# Antibody substitutions against a RelE/ParE family toxin

A glutamate stood out among the hydrophobic side chains of a helix at this binding site, next to a short strand. The target was a bacterial RelE/ParE family toxin from a type II toxin-antitoxin system, and the binder was an antibody Fv. All structures here were modelled, so every effect on binding should be read as a prediction.

Target sequence: MHKYTVRIADSVVKKLSKLPTDVENKIVISIESLIHNPRPHGCKKLKARDGYRVRVGDYRIIYQIIDNILTVLVLDIGHRKDIYQ

Starting Fv: VH: QVQLQESGPGLVKPSETLSLTCTVSGGSIDYHSWSWIRQPPGKGLEWIGYILLEEITDYNPSLKSRVTISVDTAKNQFSLNLNSVTAADTAVYYCARGEIKAPASGFLHKYIDVWGQGTPVTVSS VL: DIVMTQSPLSLPVTPGEPASMSCRSSQSGYDEDVPNGVDWYLQKPGQSPQLLIYLVSKRDSGVSDRFSGSGSGTNFTLKISRVEAEDVGVYYCMQYDVGEYTFGPGTKVDIK

Co-folded model of the target and the binder:
Amino acid sequence: MHKYTVRIADSVVKKLSKLPTDVENKIVISIESLIHNPRPHGCKKLKARDGYRVRVGDYRIIYQIIDNILTVLVLDIGHRKDIYQ
Amino acid sequence: QVQLQESGPGLVKPSETLSLTCTVSGGSIDYHSWSWIRQPPGKGLEWIGYILLEEITDYNPSLKSRVTISVDTAKNQFSLNLNSVTAADTAVYYCARGEIKAPASGFLHKYIDVWGQGTPVTVSS
Amino acid sequence: DIVMTQSPLSLPVTPGEPASMSCRSSQSGYDEDVPNGVDWYLQKPGQSPQLLIYLVSKRDSGVSDRFSGSGSGTNFTLKISRVEAEDVGVYYCMQYDVGEYTFGPGTKVDIK
């Protein structure tokens, strides 16, 4: 299995810096795990846009997989309640 | 204050398996990465491998065929098995906690923030 | 595969004087456009290593402001503004890249 490089959008870095430390740690560990498997059990392909999501507690990580250059682009994180606002 | 303590036999015979356990106190084993690092006598540090999320491992390519790292969450411990040891595996073995940050560069950064005391292991007949 | 080198391998110092050491990551790094920072560890005689500097220049909690880290690309420097006797030991740089940690060979700092 090839390892992927993870790139995190500037907006996601900003969102992470505003989270409580324990929440940030959970999300960052989940992002790191995508290096080893960008399609883990429980990931879902998005219907309305290109990409995937995984859940971490009450949060979702939105990302794209670019297999030909072994890259994961983390595009967004969000609390599940924010989807309905 | 997170503290790490290695335990296991200090003497292992050639061709046998070296087994070490690291007990984590003052914090949970969840939500960090957990590494083993060794230092042969008079030599530098060599990273052996890590485990995260109880199951995702990476190993030093030079050791990968002989190494297994595992977690026992109920005991708040993680362990090292190194198969088929030789005299070259004589070293002080450290367990360690890894931190992960998402800095402004947009690339994940991992580093070791807490080290155990180290436990000497000699491989001798 | 990253190869880390450190210079000098042995650094005799005089208390009260500044000291400087360098760390270089190899040209064969995973991705040359990726800013691969380094972290610095001190192993005092008879002790386990301890974190000094992470993310190139950030001091760990409790680390004296006499220590400073800098660098970019493949070249990194650790400086001690005024050496004290407690600073003796071996200084290791380390770099993480895509699931792998690589330590340098160490710079041994000792009193002249």

H: and L: mark the antibody's heavy and light chains, and residues without a prefix belong to the target. Numbering is sequential along each chain.

At the start, CDR-H2 and CDR-H3 covered the helix around that glutamate, E32. CDR-H3 also ran along the strand from T5 to I8. Each design was built on and compared with the baseline, the best design up to that point.

## 1. H:D58N

The binder with H:D58N was predicted to underperform the baseline. In CDR-H2, the aspartate had formed a salt bridge with K3 and a hydrogen bond to H36. Asparagine still rested against H36 but hydrogen-bonded only to K3. Leaving that lysine without a charged partner may explain the loss.

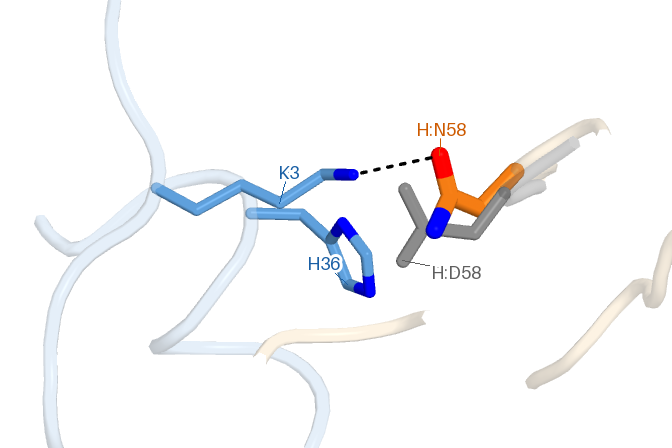
H:D58N beside K3 and H36, with the old side chain gray, the new one orange and target residues blue. Throughout, dashed lines are the polar contacts of just the one model drawn; a bond that most other predictions lack is treated as absent in the text.

## 2. H:I100D

The H:I100D variant was predicted to bind the target far worse. This CDR-H3 isoleucine had lain against V28, I29 and E32. Aspartate gave up that packing and brought a negative charge close to E32, while H:Y50 lost touch with H36. Lost hydrophobic contact and charge repulsion probably both contributed.

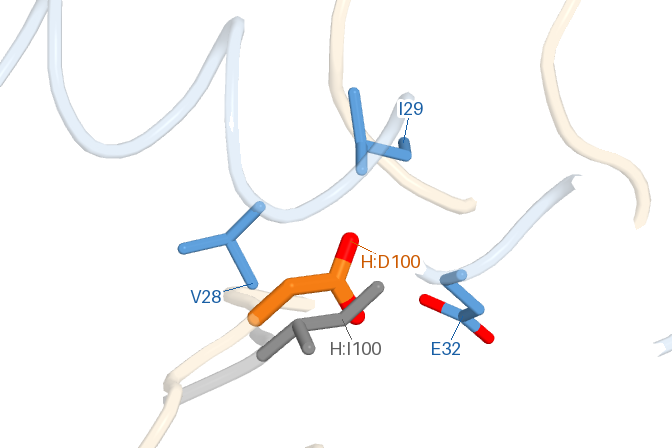
H:I100D with V28, I29 and E32.

## 3. H:I100Y, H:A102I, H:L108F and L:Y30M

This variant's modelled binding fell short of the baseline. H:Y100 kept V28 and hydrogen-bonded to N25, but left I29 and E32. H:I102 pressed on I8, which the alanine had only brushed. H:F108 lay against V28 and E32, giving up the leucine's contacts with I8 and I31.

In CDR-L1, L:M30 dropped the tyrosine's contact with T5, and elsewhere L:Y96 lost its hydrogen bond to E32. The aromatic rings may have fitted the helix less well than branched aliphatic side chains, but no substitution could be blamed individually.

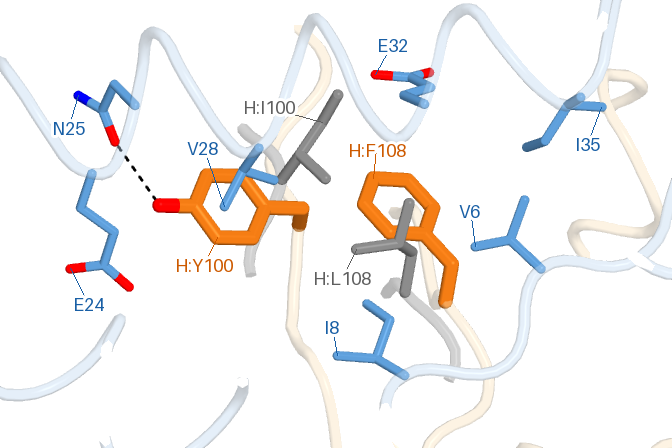
H:L108F and H:I100Y with V6, I8, N25, V28, E32 and I35.

## 4. H:P103T

The H:P103T variant was expected to bind more strongly and became the baseline. Both proline and threonine only grazed V13. Other contacts disappeared: H:Y50 with H36, H:F107 with T5, and L:Y96 with E32. These changes did not explain the gain, though removing proline may have let CDR-H3 settle more comfortably.

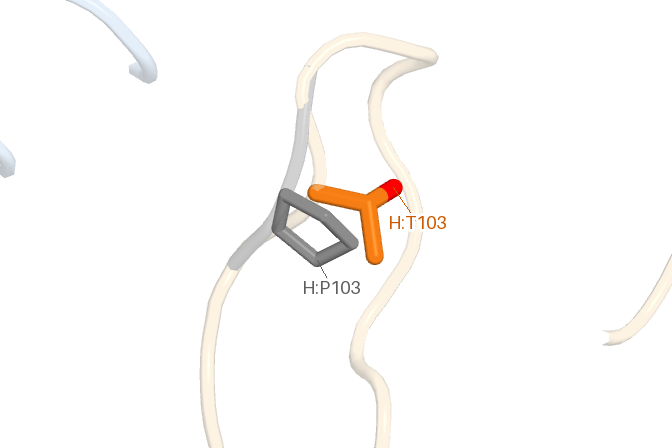
H:P103T, with no target residue near enough to draw.

## 5. H:H32Y

The binder with H:H32Y was predicted to roughly match the baseline, so the substitution was not kept. The CDR-H1 histidine had lightly touched N25 and I29. Tyrosine made a hydrogen bond to N25, and L:Y96 regained its bond to E32. Such bonds may do little more than replace those made with water.

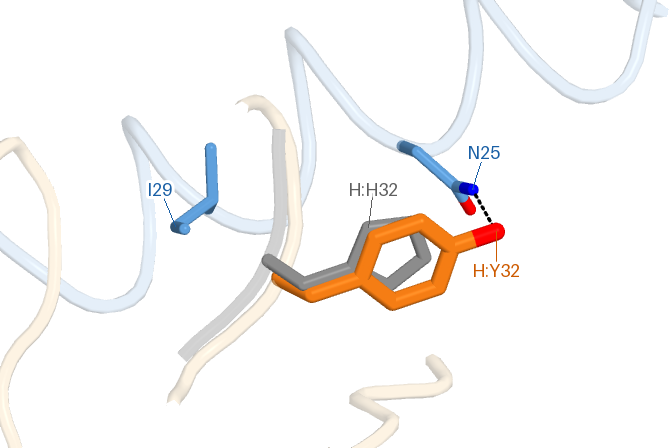
H:H32Y with N25 and I29.

## 6. H:H32Y, H:D58N, L:Y30L and L:V56T

Together, these substitutions were predicted to make binding worse. This time H:Y32 merely skimmed N25 and I29. H:N58 again traded the K3 salt bridge for a hydrogen bond, and touched H36 without bonding to it. L:L30 lost the contact with T5, while position L:56 in CDR-L2 stayed clear of the target. L:Y96 recovered its bond to E32.

The result resembled that of H:D58N alone, although the loss at T5 could also have mattered.

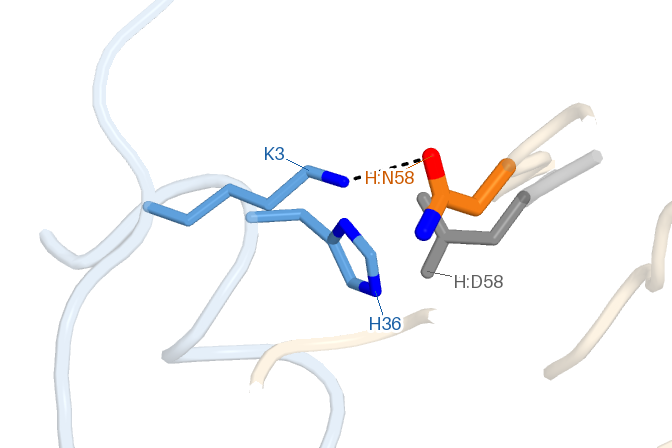
H:D58N with K3 and H36.

## 7. H:G106P

The H:G106P variant's computed binding trailed the baseline. This CDR-H3 glycine had made a backbone-to-backbone hydrogen bond with I8. Proline, which lacks an amide hydrogen and restricts the backbone, held no lasting contact with the target.

H:F107 picked up V6 and I8, and H:L108 picked up V6, while H:D58 lost its bond to H36. The extra packing apparently could not replace the pairing with the strand.

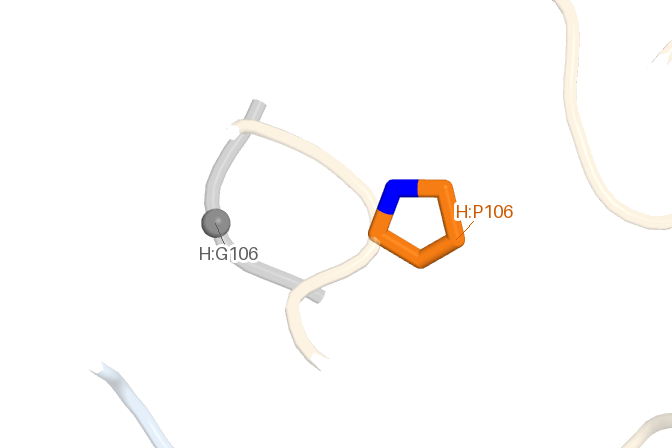
H:G106P, with the old binder laid onto the new pose and no target residue near enough to draw.

## 8. H:H32F

The H:H32F variant was expected to bind about as strongly as the baseline and was not carried forward. Like histidine, phenylalanine made only glancing contact with N25 and I29. The L:Y96 bond to E32 reappeared. Together with the tyrosine result, this suggested a peripheral position that accepted different rings.

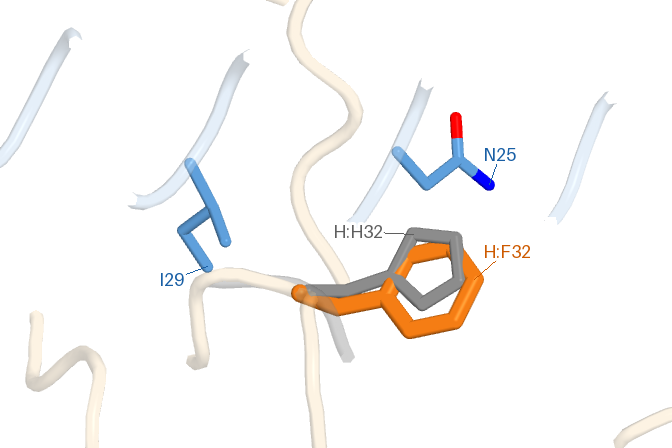
H:H32F with N25 and I29.

## 9. H:G106E

The binder with H:G106E was predicted to underperform the baseline by a wide margin. Glutamate preserved the backbone bond to I8 and added packing against that residue, but its carboxylate came close to D10. Repulsion was the likely cost. Since proline had also done poorly, the position seemed to need both a free backbone amide and no clash of charges.

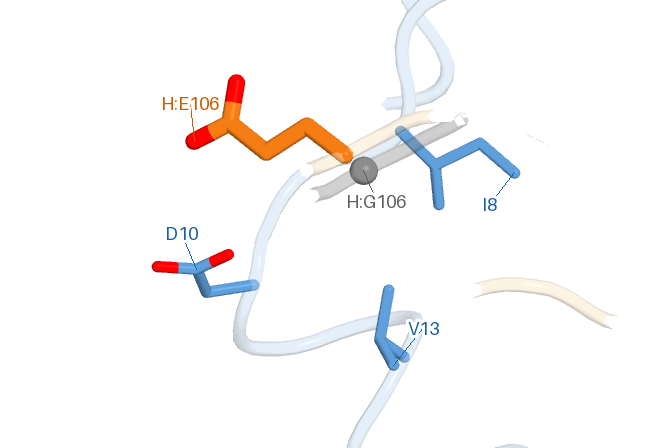
H:G106E with I8, D10 and V13.

## 10. H:K110A

The H:K110A variant was predicted to bind the target better and became the baseline. The CDR-H3 lysine had leaned on E32 and formed a salt bridge with it, whereas alanine did not reach the target. H:D58 also lost its bond to H36.

New packing appeared between H:Y31 and I29, H:Y50 and H36, and H:L108 and V6. Removing the long side chain may have let the loops seat more closely. Burying a charged pair also costs hydration, so the salt bridge may have been worth little.

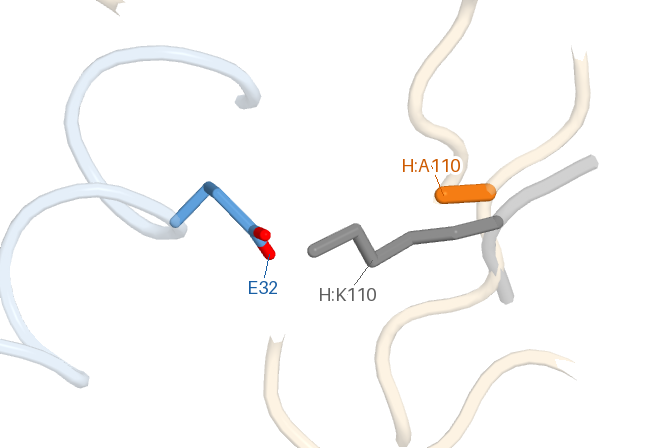
H:K110A with E32.

## 11. L:N36L

The L:N36L variant's modelled binding paralleled the baseline, which stayed in place. Neither asparagine nor leucine at this CDR-L1 position engaged the target, so the added hydrophobic surface presumably had nothing there to cover.

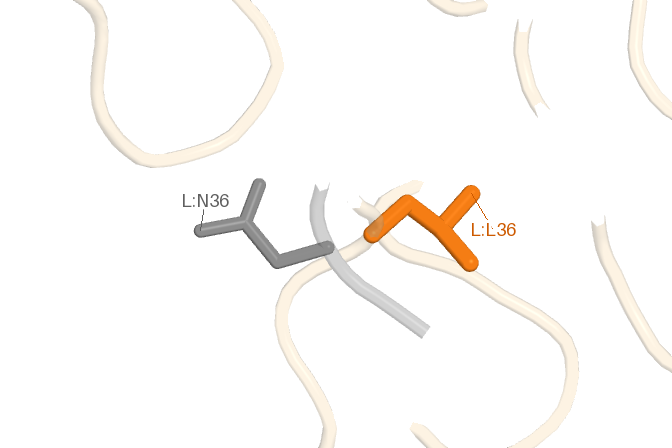
L:N36L, with no target residue near enough to draw.

## 12. H:D58N

On this baseline, the H:D58N variant was expected to bind about as strongly, and it was not kept. Asparagine stayed against H36 and gave up the salt bridge with K3. This time, however, L:E100 in CDR-L3 formed its own salt bridge with the lysine. That replacement may explain why the earlier penalty vanished, and the aspartate had also already lost its hydrogen bond to H36.

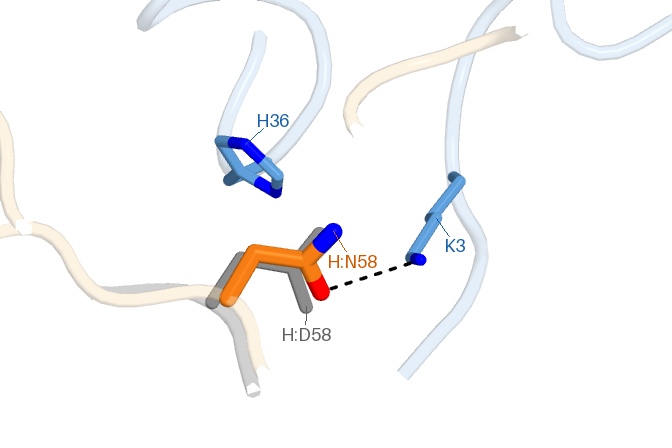
H:D58N with K3 and H36.

## 13. L:V98Y

The binder with L:V98Y was predicted to be about level with the baseline and was set aside. This CDR-L3 position kept its backbone hydrogen bond to K3, while its side-chain contact moved from I35 to T5. L:E100 again paired with K3. Exchanging one packing partner for another appeared to be an even trade.

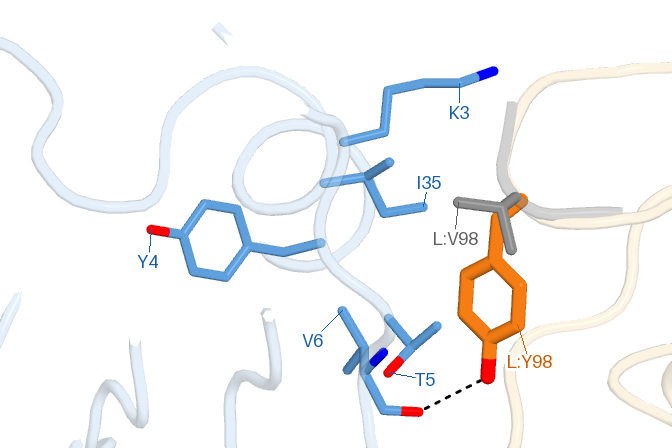
L:V98Y with K3, Y4, T5, V6 and I35.

## 14. H:I56T

The H:I56T variant was predicted to bind the target about the same, leaving the baseline unchanged. In CDR-H2, threonine sat against S33 and H36 just as isoleucine had. This fairly polar stretch of helix seemed content with a smaller branched side chain.

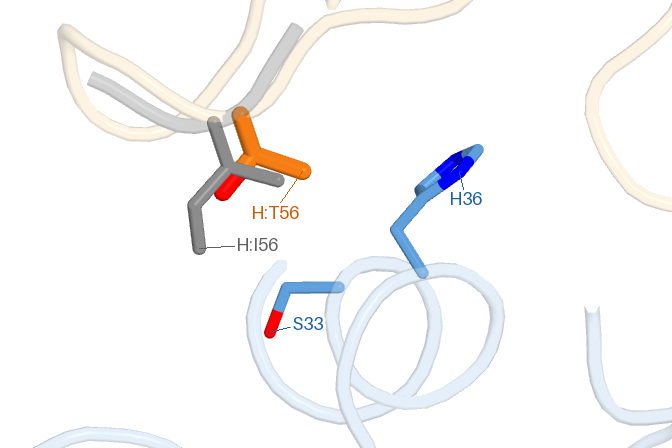
H:I56T with S33 and H36.

## 15. H:Y31G, H:I56V, H:D58N and L:E100D

This variant's computed binding outperformed the baseline, and all its substitutions were kept. In CDR-H1, H:G31 retained only faint contact with N25, K26 and I29, where the tyrosine had packed. H:V56 still covered S33 and H36. H:N58 stayed on H36 and hydrogen-bonded to K3, while L:D100 formed a salt bridge with that lysine, which the glutamate had scarcely reached.

K3 thus had both a charged and a neutral partner, a plausible source of the gain. No design isolated the cause, however.

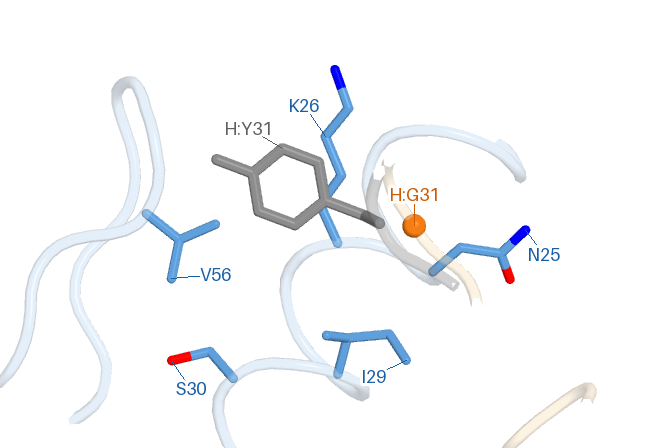
H:Y31G with target residues N25, K26, I29, S30 and V56.

## The resulting Fv

Design 15 was the best overall, with a confidently modelled interface and predicted binding far better than the start. It carried H:Y31G, H:I56V, H:D58N, H:P103T, H:K110A and L:E100D.

Final Fv: VH: QVQLQESGPGLVKPSETLSLTCTVSGGSIDGHSWSWIRQPPGKGLEWIGYILLEEVTNYNPSLKSRVTISVDTAKNQFSLNLNSVTAADTAVYYCARGEIKATASGFLHAYIDVWGQGTPVTVSS VL: DIVMTQSPLSLPVTPGEPASMSCRSSQSGYDEDVPNGVDWYLQKPGQSPQLLIYLVSKRDSGVSDRFSGSGSGTNFTLKISRVEAEDVGVYYCMQYDVGDYTFGPGTKVDIK

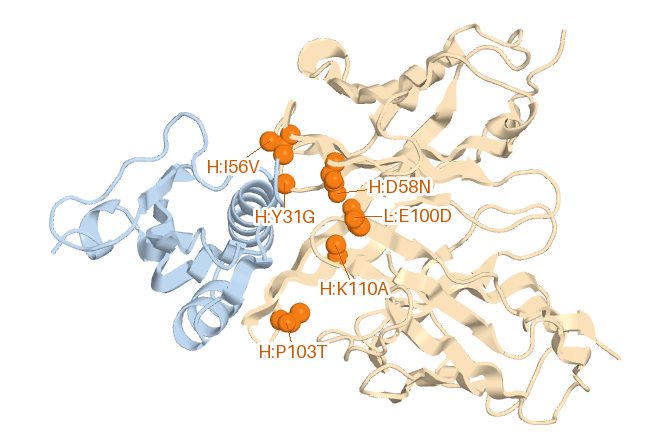
The final complex, with the target pale blue, the binder pale orange and side chains that differ from the start as orange spheres.

## What the predictions favored

On the helix, the predictions favored aliphatic packing: H:I100 against V28, I29 and E32, H:L52 and H:L53 against I29, and H:L108 reaching from V6 and I8 to I31 and I35. A small branched residue at H:56 sufficed for S33 and H36. E32 did not need the lysine at H:110, and ended with neutral hydrogen bonds from H:Y50 and L:Y96.

Along the strand, they favored glycine at H:106, bonded through its backbone to I8, with H:F107 against R7. K3 did best with an acidic partner, supplied by either H:58 or L:100. Threonine was preferred to proline at H:103, while the substitutions tried singly at H:32, L:36 and L:98 made little difference.

The changes to avoid were acidic side chains facing E32 or D10, proline at H:106, and leaving K3 without a salt bridge. Aromatic rings at H:100 and H:108 were also suspect, although they were tested only in combination.